# Nanobody replacements against a fish cystatin

Target, cystatin from Cyprinoidei: MNTEMLKCGEWTPEEPITPEEEDICLKMKSDIEKKAGVTFKAYIPLSFRTQLVSGTNHLVKVYVGVGVCVHAMIYEALPCSGRKMTVTGVQHPKIACEPLIPFGH

Starting nanobody (VHH): QWQLVESGGGLVQAGGSLRLSCTASGFTASIYDNAWYRQTAGNEREWVAFILSSGSTYYAKSVKGRFTISRDNAKNTVYLQMNSLKPEDTAVYYCATIVALGGPTDPETYWGQGTPVTVSS

Backbone model:
Amino acid sequence: MNTEMLKCGEWTPEEPITPEEEDICLKMKSDIEKKAGVTFKAYIPLSFRTQLVSGTNHLVKVYVGVGVCVHAMIYEALPCSGRKMTVTGVQHPKIACEPLIPFGH
Amino acid sequence: QWQLVESGGGLVQAGGSLRLSCTASGFTASIYDNAWYRQTAGNEREWVAFILSSGSTYYAKSVKGRFTISRDNAKNTVYLQMNSLKPEDTAVYYCATIVALGGPTDPETYWGQGTPVTVSS
């Protein structure tokens, strides 16, 4: 397996959820639900990828039901912009084992 | 009646190992998604591990590489093998089964009673 460090603008490999990324997923739950058009009764952040831009894009995988995930794109602005977070995209439903693939094309 | 019964908790020294068991009755656990959570006093339950009906496993970063979730379908039992235990792993451990009674987007969670684990330094 190739473990190259990714440059600015590249996506990190998919990593297990961390406390910091979990907190982001939890804070953005209602915004993710709004874009998905559904309220999630199960909501368990599983994994993430990040991309350094002017700010940070967080691509997150959240378990929301039996065999079902949501993939969400969350933009976090730079600290000088108050680190405002915005859900910029949602893919739902996803099969729970599907890899995180950046979207927005 | 659907039940989940955890066992295997106890007192162990740091660096030690424990294996927790969660036996399901009244239903077949392997057709649903199964999880372990843990809870320390004054805190919310923290997700630890998943084993999905597909067999795929996921772990919280704090336990990945040390804990292994598995199941024995013949015994209708889900396991959590906990190695290289740390005092920070001290908690009540709960198993959970997540079912899709109203469909995959309307899941319901069934909880066990919990099994306490204490890791001494």

The site spans the target's strand residues I44, L46, Y63 and G65, bordered by loop residues such as I17, K41, V66 and A96. Binder D33, F50, L52 and I98 gather around target Y63. Binder W47 and Y58 rest on target L46, while D106 in CDR3 forms a salt bridge with target K41. Numbering runs sequentially along each chain and follows no antibody scheme.

All structures and binding outcomes here are computed, not measured. Each mutant is made from the best design so far, called the template, and compared with it.

## 1. I98M/G103S

I98M/G103S is expected to help greatly, and becomes the template. In CDR3, M98 lies against target Y63 as isoleucine did, and position 103 has no lasting contact before or after. Elsewhere, binder Y58 gains a hydrogen bond to target K61, binder P104 gains a backbone hydrogen bond with target V66, and binder P107 leaves target K41. The loop may settle differently, but neither replacement can be credited alone.

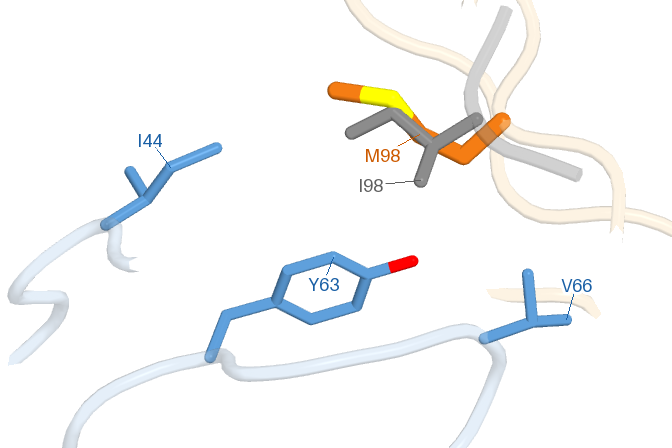
I98M beside target I44, Y63 and V66, with the old side chain gray, the new one orange and target residues blue. Only one of the repeated predictions is pictured each time, with dashes for its possible hydrogen bonds; the text goes by what most predictions agree on, which may be fewer bonds.

## 2. L52V

L52V reduces predicted binding. The shorter CDR2 side chain touches target A96 instead of Y63. Binder F50 also loses target I44, and binder K61 loses its backbone hydrogen bond with target I17. Valine probably lacks the reach to cover the tyrosine ring.

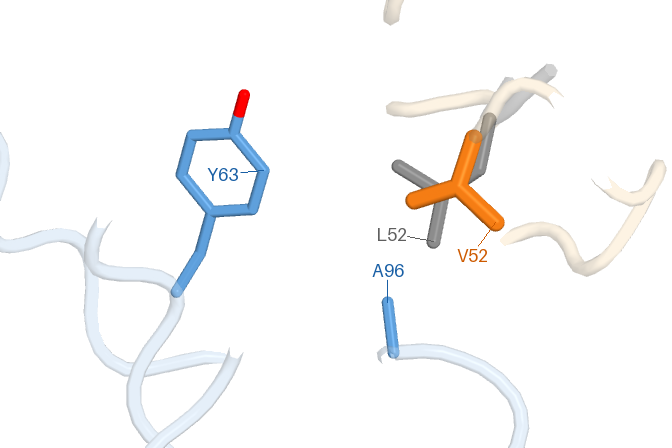
L52V with target Y63 and A96.

## 3. S54W/P104Y/T105W

S54W/P104Y/T105W is expected to hurt. In CDR2, S54 grazes target C97, whereas W54 finds no stable partner. In CDR3, Y104 keeps the backbone bond with target V66 and adds contact with V68. W105 replaces a marginal threonine and spreads over target V38, F40, V64, V68, H92 and P93. The added packing leaves the decline unexplained.

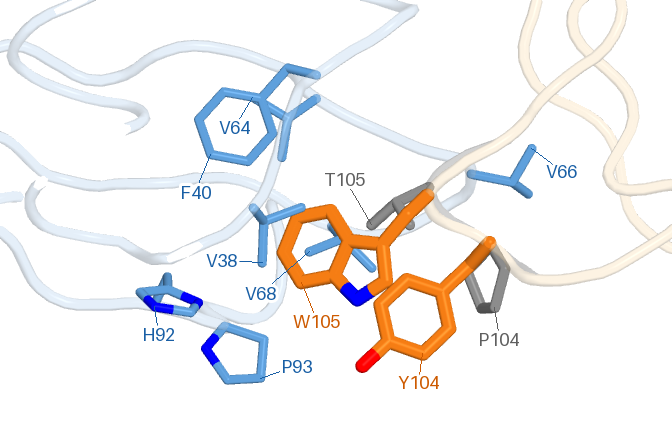
T105W and P104Y with target V38, F40, V64, V66, V68, H92 and P93.

## 4. S54M/A100Y

With S54M/A100Y, predicted binding is sharply reduced, and the mutant cannot be placed reliably on the target. In the template, S54 is peripheral and A100 sits against target V66. Tyrosine may be too bulky there, although its effect cannot be separated from that of M54.

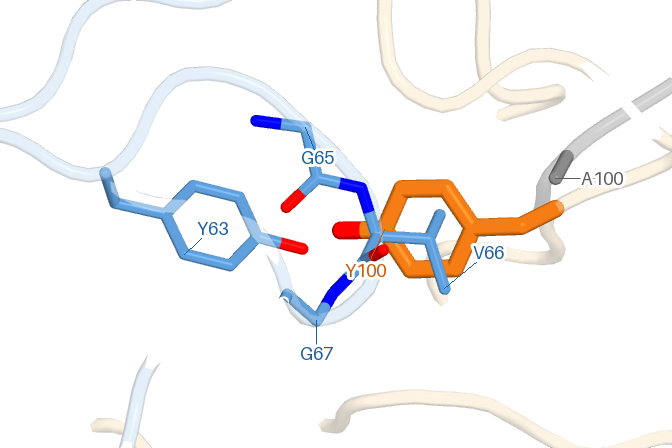
A100Y laid onto the template's pose, near target Y63, G65, V66 and G67.

## 5. M98S/P104V

M98S/P104V is expected to hurt badly. No dependable complex emerges, so any explanation rests on the template. Serine would remove the nonpolar bulk that binder M98 sets against target Y63. Valine could still make a backbone bond with target V66, but losing proline's ring may loosen CDR3.

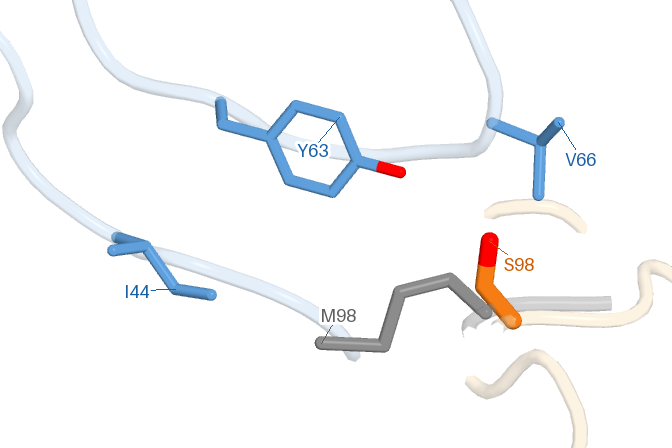
M98S overlaid on the template's pose, with target I44, Y63 and V66.

## 6. L52I/Y58L/V99L

Predicted binding is much reduced by L52I/Y58L/V99L, and the binding geometry becomes uncertain. In CDR2, leucine cannot reproduce the hydrogen bond from Y58 to target K61, a plausible cost. Altered branching at binder position 52, or extra bulk at 99, which only brushes target V66 in the template, could also contribute.

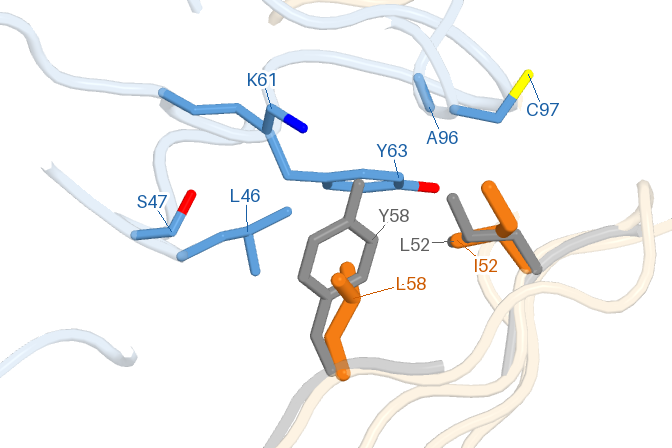
Y58L and L52I on the template's pose, with target L46, K61, Y63 and A96.

## 7. F50I

F50I improves predicted binding and is carried forward. The CDR2 phenylalanine touches target I44, L46 and Y63, while isoleucine keeps only Y63. Meanwhile, the binder's framework residue W47 gains contact with target I17. A smaller hydrophobic side chain may let the neighbouring framework seat more comfortably.

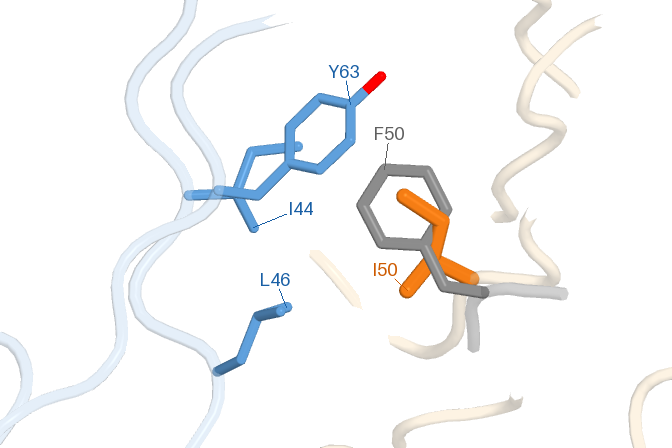
F50I with target I44, L46 and Y63.

## 8. L52I/M98S/V99M

L52I/M98S/V99M is expected to hurt severely. The binder shifts: I52 adds target G67 to its contacts, and M99 forms a backbone bond with target V66. However, S98 loses the packing that methionine had on target Y63, and binder W47 and K61 both let go of target I17. The new contacts apparently fail to compensate. Both mutants carrying S98 fare poorly, which suggests that this position needs nonpolar bulk.

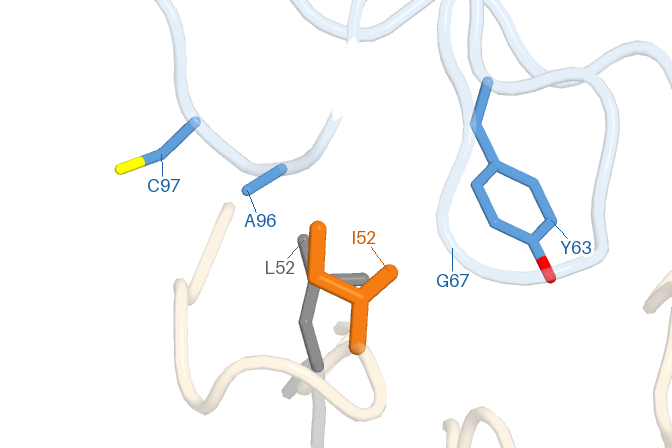
L52I with target Y63, G67, A96 and C97.

## 9. A29V/L52F/M98I

Predicted binding is improved with A29V/L52F/M98I, which becomes the template. F52 keeps leucine's contacts with target Y63 and A96, the restored I98 still meets target Y63, and position 29 in CDR1 remains without a steady partner. Binder P107 regains target K41. Phenylalanine may fit the tyrosine ring better, but the three replacements are not tested separately.

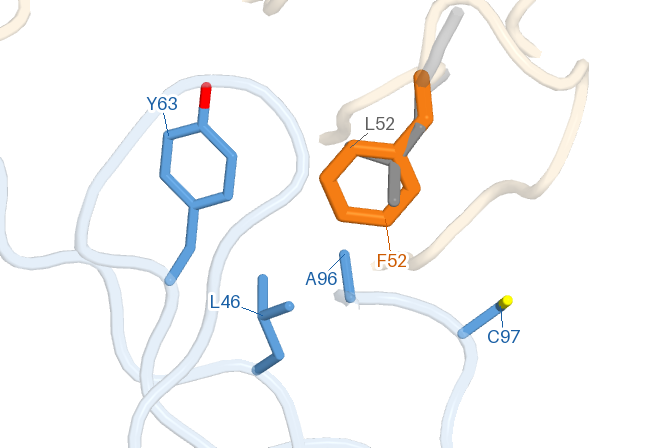
L52F with target L46, Y63, A96 and C97.

## 10. P104W/D106W

P104W/D106W greatly reduces predicted binding and yields no trustworthy pose. In the template, P104 lies against target V66 and shares a backbone bond with it, while D106 pairs with target K41. Two tryptophans remove both the proline's rigidity and the negative charge, and may also crowd this part of CDR3.

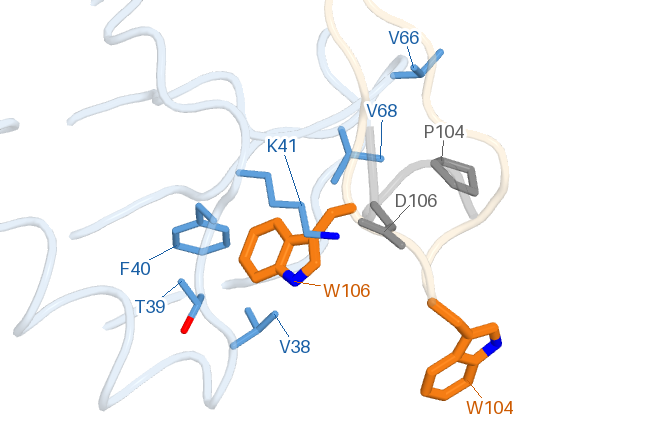
D106W and P104W laid onto the template's pose, near target F40, K41, V66 and V68.

## 11. Y58E

Y58E is expected to hurt considerably. The tyrosine packs against target L46 and K61, and hydrogen-bonds to that lysine and to the backbone of target A96. Glutamate retains only a glancing contact with L46. A new salt bridge from binder K61 to target E15 does not make up the loss. This single replacement suggests that a ring with a hydroxyl suits the spot better than a negative charge, despite the nearby lysine.

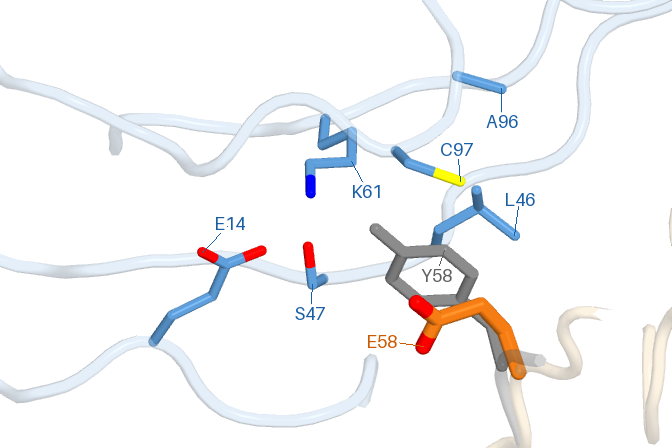
Y58E with target E14, L46, S47, K61, A96 and C97.

## 12. I31S/S56E/P107F

For I31S/S56E/P107F, predicted binding is strongly reduced. Binder position 31 has no persistent contact either way. In CDR2, E56 turns serine's faint touch on target C97 into packing and a hydrogen bond to its backbone. In CDR3, F107 keeps target K41 and A42 but loses G65. Proline may be needed to shape the loop, though the contacts do not settle the cause.

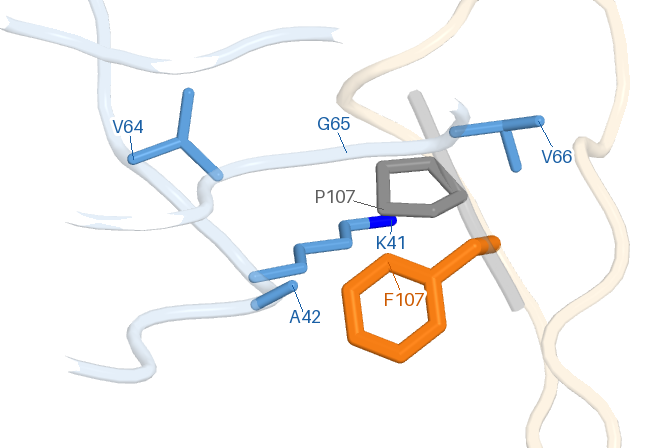
P107F with target K41, A42, V64, G65 and V66.

## 13. D33S/I98E

D33S/I98E is expected to hurt heavily, and leaves the binder's placement unresolved. In the template, D33 in CDR1 hydrogen-bonds to target Y63 and the backbone of G67. Serine is probably too short to make both bonds, while E98 would put a charge where isoleucine covers target Y63. Either change could be responsible.

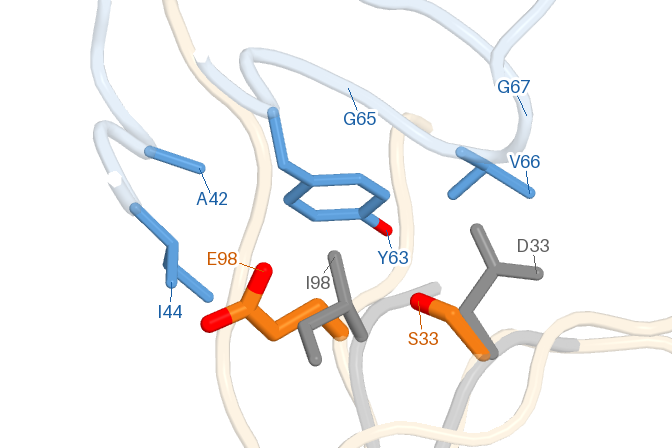
I98E and D33S overlaid on the template's pose, with target I44, Y63, V66 and G67.

## 14. F52W/Y58R

F52W/Y58R leaves predicted binding far lower, with no reliable complex to inspect. Tryptophan may overfill the space that F52 occupies by target Y63 and A96. Arginine would give up the ring resting on target L46 and bring a positive charge close to target K61.

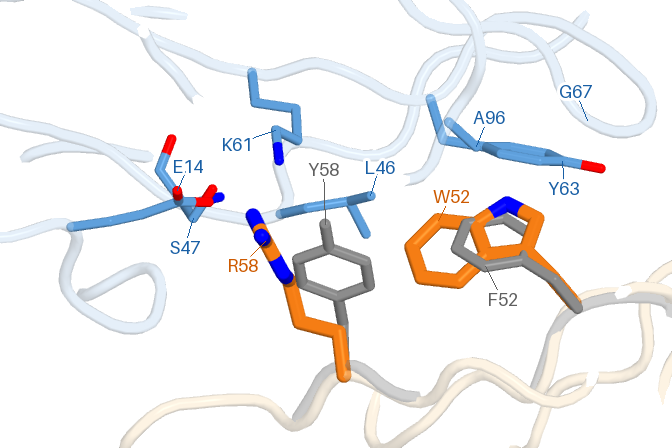
Y58R and F52W on the template's pose, with target L46, K61, Y63 and A96.

## 15. F52Y

F52Y is expected to hurt greatly, and no convincing pose is found. The only addition is a hydroxyl on the ring that meets target Y63 and A96. That space may be too tight for it, or may bury it without a hydrogen-bond partner.

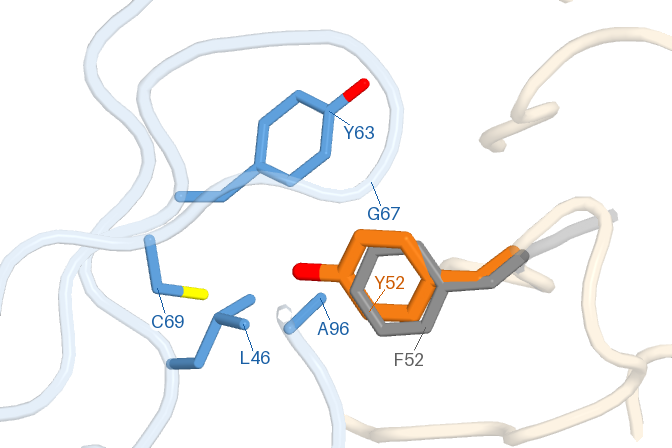
F52Y laid onto the template's pose, near target L46, Y63, G67, C69 and A96.

## 16. D33Y/F52W

Predicted binding is steeply reduced by D33Y/F52W, and the mutant has no well-defined position on the target. Both replacements enlarge side chains that already touch target Y63, so crowding is plausible. Y33 also gives up the carboxylate that bonds to target Y63 and G67.

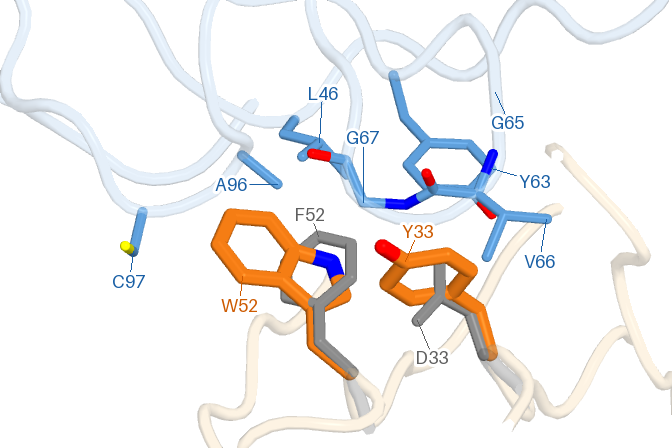
D33Y and F52W overlaid on the template's pose, with target Y63, V66, G67 and A96.

## The best design and what the target favors

The best design is mutant 9: QWQLVESGGGLVQAGGSLRLSCTASGFTVSIYDNAWYRQTAGNEREWVAIIFSSGSTYYAKSVKGRFTISRDNAKNTVYLQMNSLKPEDTAVYYCATIVALGSPTDPETYWGQGTPVTVSS

It differs from the start by A29V/F50I/L52F/G103S, with position 98 back at isoleucine. Predicted binding is greatly improved over the start, and the interface is modelled with confidence.

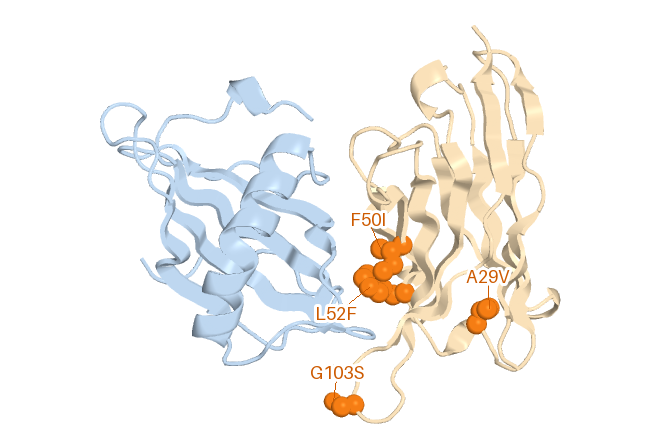
The final complex, with the target pale blue, the binder pale orange and side chains that differ from the start as orange spheres.

The predictions favor a snug hydrophobic cluster around target Y63, formed by binder I50, F52 and I98, with D33 supplying hydrogen bonds. Isoleucine does better than phenylalanine at 50. Leucine or phenylalanine suits 52, where valine appears too short and tyrosine too large or polar. At 58, the preference is for tyrosine, which combines packing on target L46 with hydrogen bonds to target K61 and A96.

Around this core, binder W47 and K61 hold target I17. The favored CDR3 keeps a small A100 against target V66, prolines at 104 and 107, and an acidic D106 facing target K41. Support for these CDR3 residues, and for D33 and I98, comes only from combined replacements.

The predictions argue against a charge at binder position 58 and, less directly, against polar residues at 98 or large aromatics at 33 and along CDR3. They favor close fit and preserved hydrogen bonds over simply touching more of the target.